# Substitutions in a nanobody against a polymerase nucleotidyl transferase domain

The target was a polymerase nucleotidyl transferase domain-containing protein from unclassified Betaproteobacteria.

Target sequence: MRAQVLAQKPLLRAVAARHGVRSLALFGSAARGEARAASDLDFLVELEEGRSLVDLVGVKQDLEALFGRPVDAFTRASLRPEVRAAARADLVRII

Starting nanobody, numbered sequentially along the chain: QVQLVESGGGSVQAGGSLRLSCVASGDTSGIYLVGWFRQAPGKEREGVAALLRSDGSTYYADSVKGRFTVSLDNAKNTVYLQMNSLKPEDTALYYCAALKRIRDSNGRRIASLYWGQGTQVTVSA

In silico complex, binder last:
Amino acid sequence: MRAQVLAQKPLLRAVAARHGVRSLALFGSAARGEARAASDLDFLVELEEGRSLVDLVGVKQDLEALFGRPVDAFTRASLRPEVRAAARADLVRII
Amino acid sequence: QVQLVESGGGSVQAGGSLRLSCVASGDTSGIYLVGWFRQAPGKEREGVAALLRSDGSTYYADSVKGRFTVSLDNAKNTVYLQMNSLKPEDTALYYCAALKRIRDSNGRRIASLYWGQGTQVTVSA
Repeated sequence: MRAQVLAQKPLLRAVAARHGVRSLALFGSAARGEARAASDLDFLVELEEGRSLVDLVGVKQDLEALFGRPVDAFTRASLRPEVRAAARADLVRII
Repeated sequence: QVQLVESGGGSVQAGGSLRLSCVASGDTSGIYLVGWFRQAPGKEREGVAALLRSDGSTYYADSVKGRFTVSLDNAKNTVYLQMNSLKPEDTALYYCAALKRIRDSNGRRIASLYWGQGTQVTVSA
């Protein structure tokens, strides 16, 4: 799954531009190469100034369509501290 | 409710050029992102190029940047991929794809991805 996500960089850059995403990273089981079929993809999203949760929902929806599987999109503030620390070790930066 | 039909594939010598076309038909309103993907035998499908309809911005895989150009003719509902300086590693089945905003049966806005059937590109050394 990790390689499949990285193979879509041009599409991911287009989605990011559409929604004002400053940075996009994969984390969790997919980033570690442990994702099962039908596992959610977890993305850490940093939005540009002036963007809102509407943009975050838009990112989630576009990525779900692109990958054909459930996607969760998080900001740093939305992650519990222990999850945020673990995610730092596993981040696969895409943008 | 959208059909995408690719054409323009074929065989070419390394260093040559091809231009792929993708004609969109049906209800093409709401398409906001178009792109080209490719899949070689034994490999994962990869994104090659993308174009946003809102501002015309384009994005490319590193392996094709500077050689391929994606463009859109809105009047013809046609997306193009101009492929120059072709290499044997560009050999693949090329797919056109489009992201469209639609409403589901409950009236919610969702994204839907539409695919073409693919057109074969073969580049010989």

All structures and binding outcomes here were computed, and none was tested by experiment.

## L52K and L113I

With L52K and L113I engineered into the binder, the target was predicted to find it a far looser partner. Originally, L52 in CDR2 had packed against target A14, A17 and R18, and L113 in CDR3 against target A65 and L66. The mutant could not be placed reliably, perhaps because R18 repelled the lysine. The starting nanobody remained the best design so far.

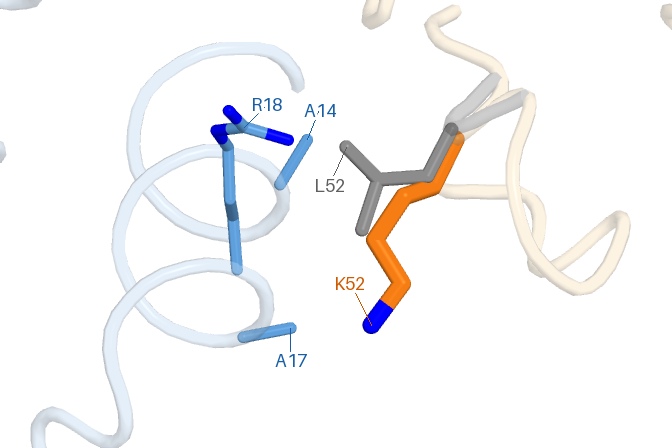
L52K near target A14, A17 and R18, with the old side chain gray, the new one orange and target residues blue. In every panel, a dashed line is a polar contact in that particular model; the discussion ignores those that don't recur across predictions.

## L52F and L99D

Predicted affinity after L52F and L99D was sharply reduced, and both were discarded. No dependable complex emerged. Phenylalanine may have crowded the target helix around A14, while aspartate put a charge in CDR3 where L99 had grazed nonpolar target A65.

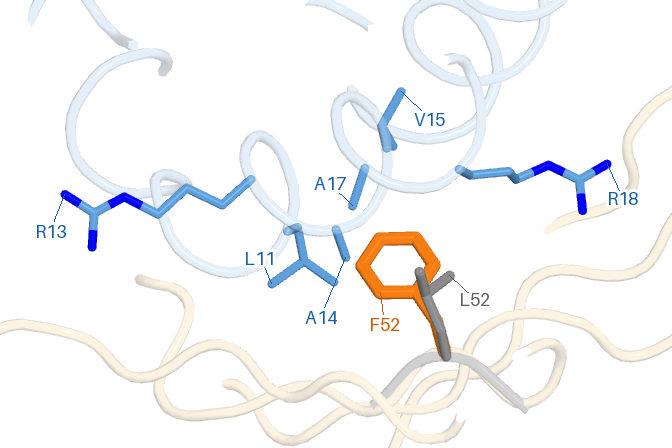
L52F near target A14, A17 and R18, overlaid on the earlier pose.

## Y59H and L113G

The binding outlook for Y59H with L113G was likely negative, and the mutant was dropped. In CDR2, H59 preserved the tyrosine's packing against target P10, R13 and A14. G113, lacking a side chain, only brushed target A65 and lost L66. Binder L99 gained packing on A65, but framework F37 also lost L66, suggesting that a thinner hydrophobic patch was the cost.

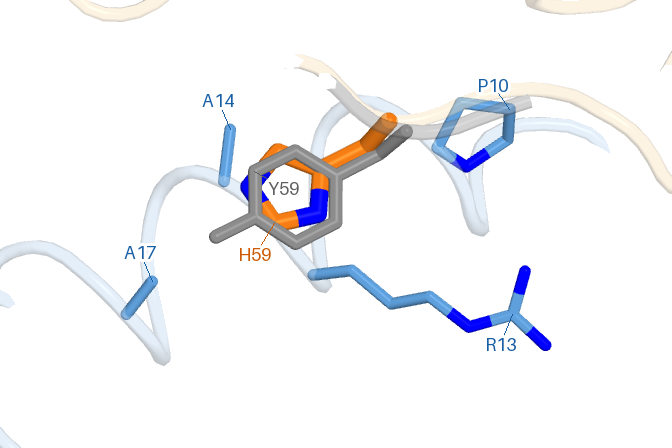
Y59H near target P10, R13 and A14.

## Y59N and L113I

Given Y59N and L113I, the binder was expected to be an essentially unchanged partner, and neither was kept. N59 held target P10 and R13 but no longer packed on A14. I113 covered target A65 and L66 as leucine had. This tolerance of isoleucine pointed to L52K as the likelier problem in the first mutant.

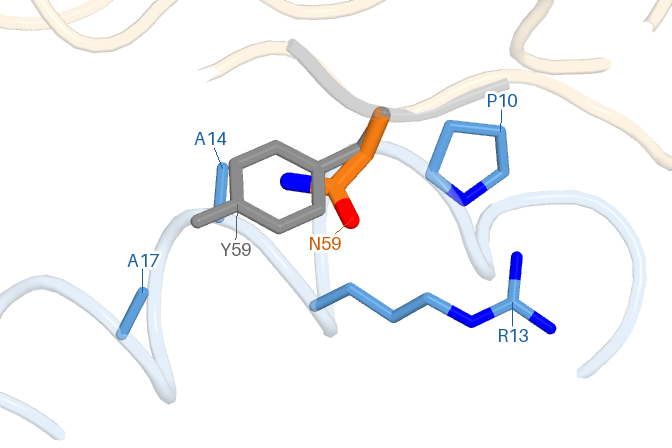
Y59N near target P10, R13 and A14.

## L52D and R109I

Computed affinity after L52D and R109I was about the same, so the starting design stood. D52 traded packing on target A14 and A17 for a salt bridge with R18. In CDR3, R109 had lain near the like-charged R18 and made a backbone hydrogen bond with target Q61, which I109 hardly reached. Binder L33 and A50 gained packing, while F37 lost target L66 and R101 lost its hydrogen bond to Q61. Gains and losses may have cancelled.

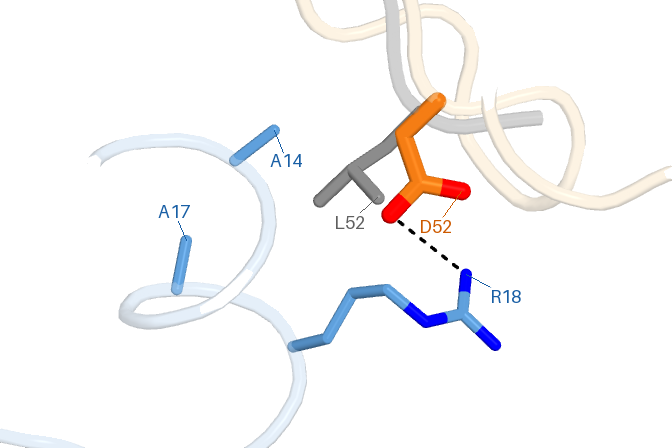
L52D near target A14, A17 and R18.

## L52Y and L113I

For L52Y with L113I, the predicted outlook was strongly negative, and the pair was rejected. The binding arrangement became uncertain. Since I113 had been tolerated before, the likelier cause was a bulky ring where leucine had fitted against target A14, A17 and R18.

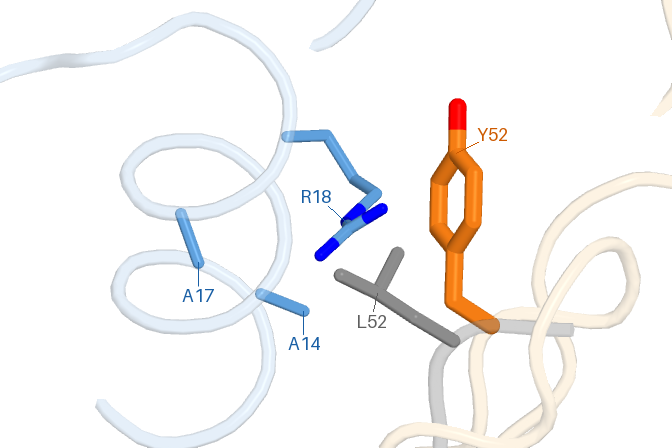
L52Y near target A14, A17 and R18.

## L33E and Y59D

L33E and Y59D were predicted to make the binder a much looser partner and were set aside. Both L33, in CDR1, and Y59 had packed against target A14, and their replacement left no credible complex. Despite the arginines nearby, carboxylates may have been poorly suited to covering this nonpolar surface.

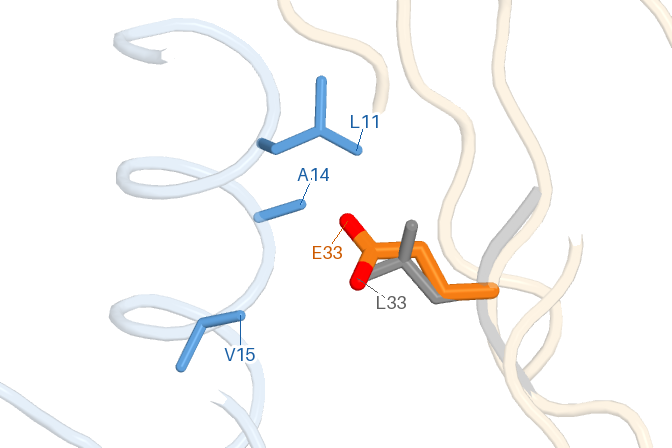
L33E near target L11, A14 and V15, overlaid on the earlier pose.

## L52Y and R101K

Modelled affinity after L52Y and R101K fell steeply, and neither was retained. R101 in CDR3, though close to target R18, had formed a salt bridge with target D62 and a hydrogen bond with Q61. Lysine kept the charge but offered fewer hydrogen-bonding options. The mutant had no well-defined placement, but Y52 alone might have accounted for that.

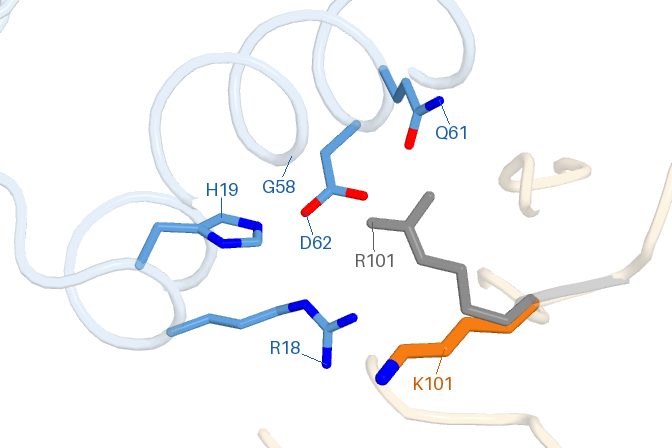
R101K near target R18, Q61 and D62, overlaid on the earlier pose.

## L33F and Y59W

The computed outlook for L33F with Y59W was very poor, so both were dropped. The substitutions enlarged side chains that had converged on target A14. Crowding was plausible, although no trustworthy structure was available to show it.

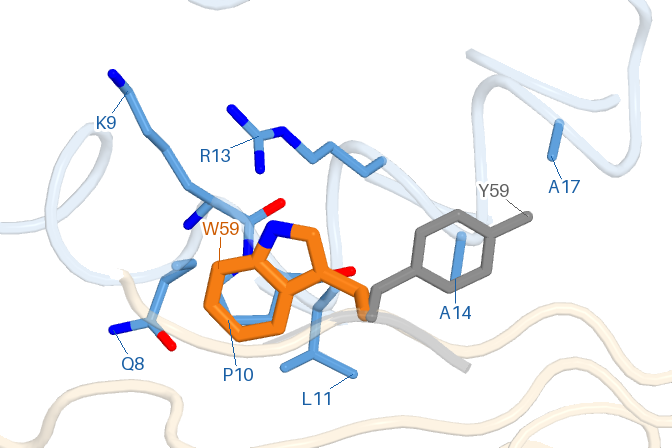
Y59W near target P10, R13 and A14, overlaid on the earlier pose.

## L52Y and Y59F

Carrying L52Y and Y59F, the binder was expected to hold the target far more loosely, and the mutant was abandoned. F59 removed only a hydroxyl from the ring that had covered target P10, R13 and A14. The complex again went unresolved, casting more suspicion on Y52 than on this conservative substitution.

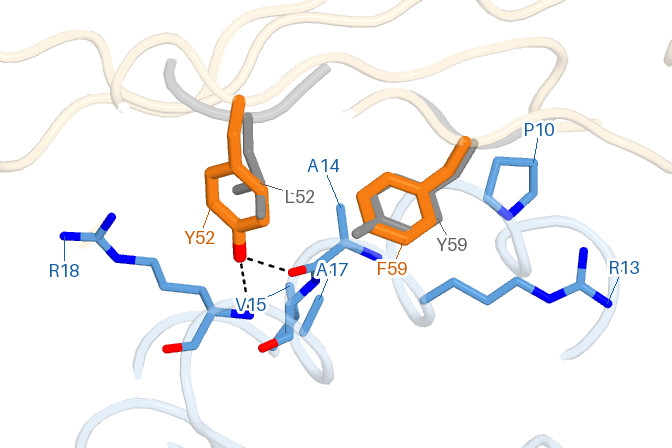
Y59F and L52Y near target P10, R13, A14, A17 and R18.

## A50G and Y59G

Predicted affinity after A50G and Y59G was greatly reduced, and the starting design stayed. A50 in CDR2 had packed on target L11, beside the surface covered by Y59. Glycines removed that packing material and may have loosened the backbone. No convincing complex formed.

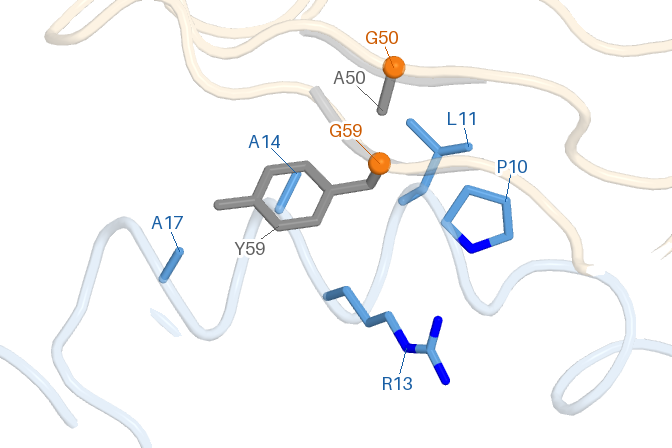
Y59G and A50G near target P10, L11, R13 and A14, overlaid on the earlier pose.

## A50W and Y59Q

The modelled outlook for A50W with Y59Q was strongly negative, and the pair was not adopted. A large ring replaced the methyl group facing target L11, while a flexible amide replaced the ring over target P10, R13 and A14. Without a reliable structure, their effects could not be separated.

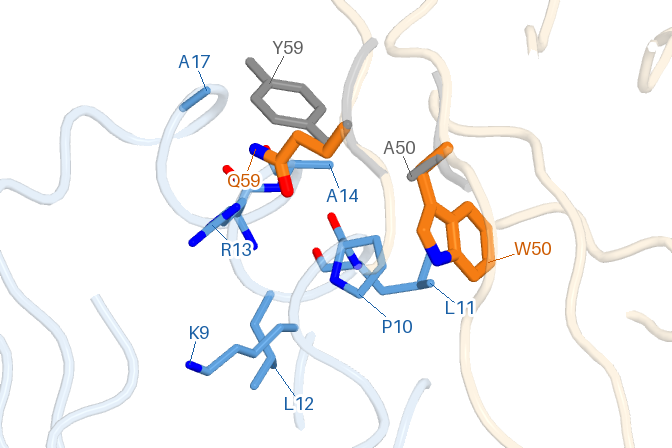
A50W and Y59Q near target P10, L11, R13 and A14, overlaid on the earlier pose.

## Y32Q and R101W

With Y32Q and R101W, the target was predicted to find the binder a far weaker partner, and both were discarded. Y32 in CDR1 had packed on target R18 and D62 and hydrogen-bonded to D62. Tryptophan could not reproduce the R101 salt bridge to that same aspartate. Disturbing both partners of D62 may explain why the placement became uncertain.

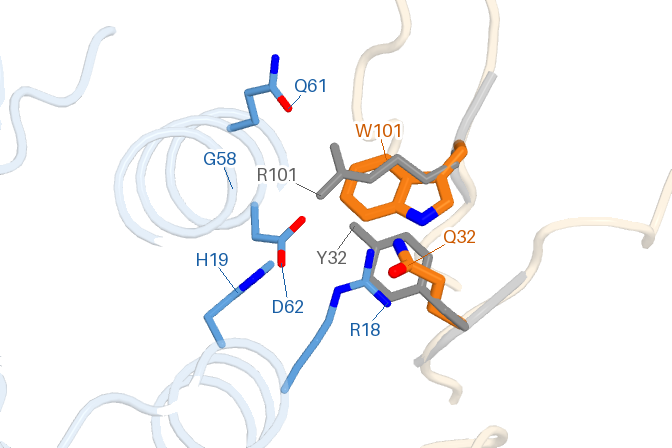
R101W and Y32Q near target R18, Q61 and D62, overlaid on the earlier pose.

## Y32R and L113E

Expected affinity after Y32R and L113E dropped sharply, so neither was carried forward. No dependable arrangement was found. R32 might have paired with target D62 but risked repulsion from R18, while E113 brought charge to the hydrophobic patch at target A65 and L66.

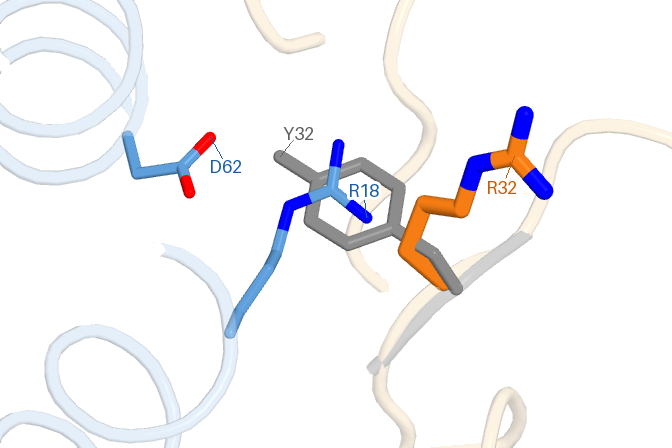
Y32R near target R18 and D62, overlaid on the earlier pose.

## L52D and I102V

The binding outlook for L52D with I102V was likely positive, and this mutant became the best design so far. D52 again exchanged packing on target A14 and A17 for the R18 salt bridge. Binder L33 gained packing on target R18 and A50 on P10, while F37 lost L66 and R101 its hydrogen bond to Q61. Position 102 in CDR3 made no persistent contact with either side chain. Compared with the earlier D52 mutant, retaining R109 or introducing V102 could have made the difference.

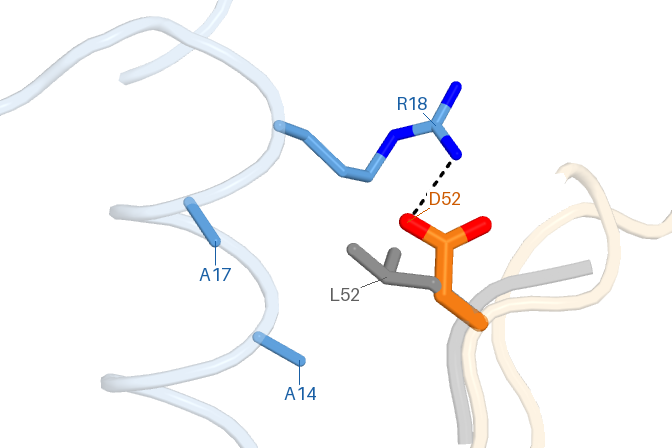
L52D near target A14, A17 and R18.

## D52L and S112Y

With D52L and S112Y, the binder was predicted to be about as tight a partner as the best design so far, which kept its place. Leucine gave up the salt bridge but packed on target A17 and R18. Y112 in CDR3, like serine, only skimmed target A65. Binder F37 regained target L66 and A111 packed on Q61, while L33 lost R18. The salt bridge therefore appeared dispensable in this setting.

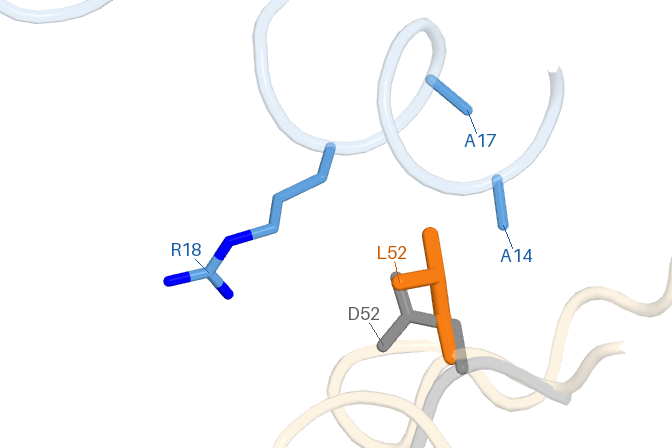
D52L near target A14, A17 and R18.

## A50W and S112Y

Predicted affinity after A50W and S112Y improved, and both were kept. W50 packed on target P10 and L11, as alanine had, but presumably covered them more fully. Y112 still only grazed target A65. Binder F37 regained target L66, E44 reached A3 and L99 packed on L11. The contacts suggested W50 as the main contributor, although it was never tried alone. Its earlier pairing with Q59, before D52 and V102 were present, suggested that its value depended on context.

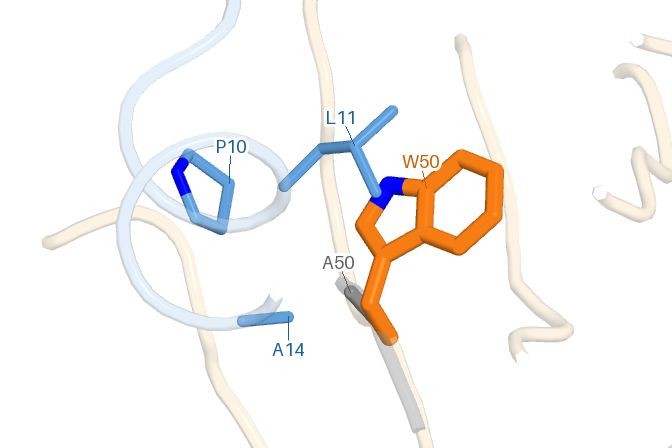
A50W near target P10, L11 and A14.

## The resulting design

The best design overall carried A50W, L52D, I102V and S112Y. It had a confidently modelled interface and was predicted to bind better than the starting nanobody.

Final sequence: QVQLVESGGGSVQAGGSLRLSCVASGDTSGIYLVGWFRQAPGKEREGVAWLDRSDGSTYYADSVKGRFTVSLDNAKNTVYLQMNSLKPEDTALYYCAALKRVRDSNGRRIAYLYWGQGTQVTVSA

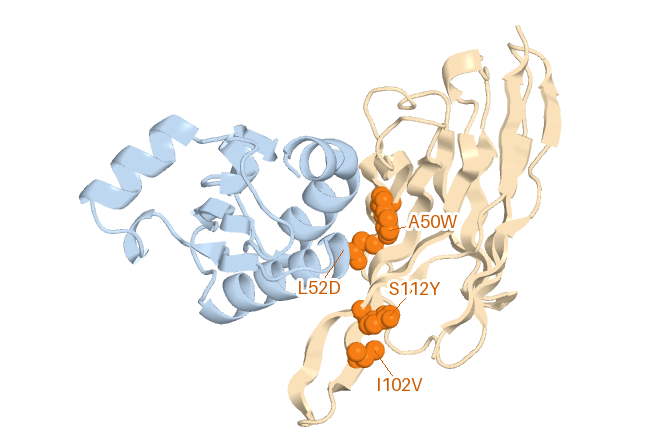
The final complex, with the target pale blue, the binder pale orange and side chains that differ from the start as orange spheres.

## What the predictions favored

The predictions favored nonpolar cover for target P10, L11 and A14, supplied by binder W50, Y59 and L33. Position 59 also tolerated asparagine in one pairing. Beside target R18, position 52 suited aspartate or leucine, whereas every mutant with lysine or an aromatic ring there fared badly.

Target D62 was served by a hydrogen bond from binder Y32 and a salt bridge from R101, while target L66 suited leucine or isoleucine at binder position 113. The framework, never varied, also carried the interface: F37 packed on target Q8 and L66, and R45 and G47 made backbone hydrogen bonds in the target's A7–Q8 region.

With the caution that substitutions always came in pairs, the predictions argued against acidic residues at binder positions 33, 59, 99 and 113, glycines in place of packing side chains, enlarging positions 33 and 59 together, and disturbing the partners of target D62.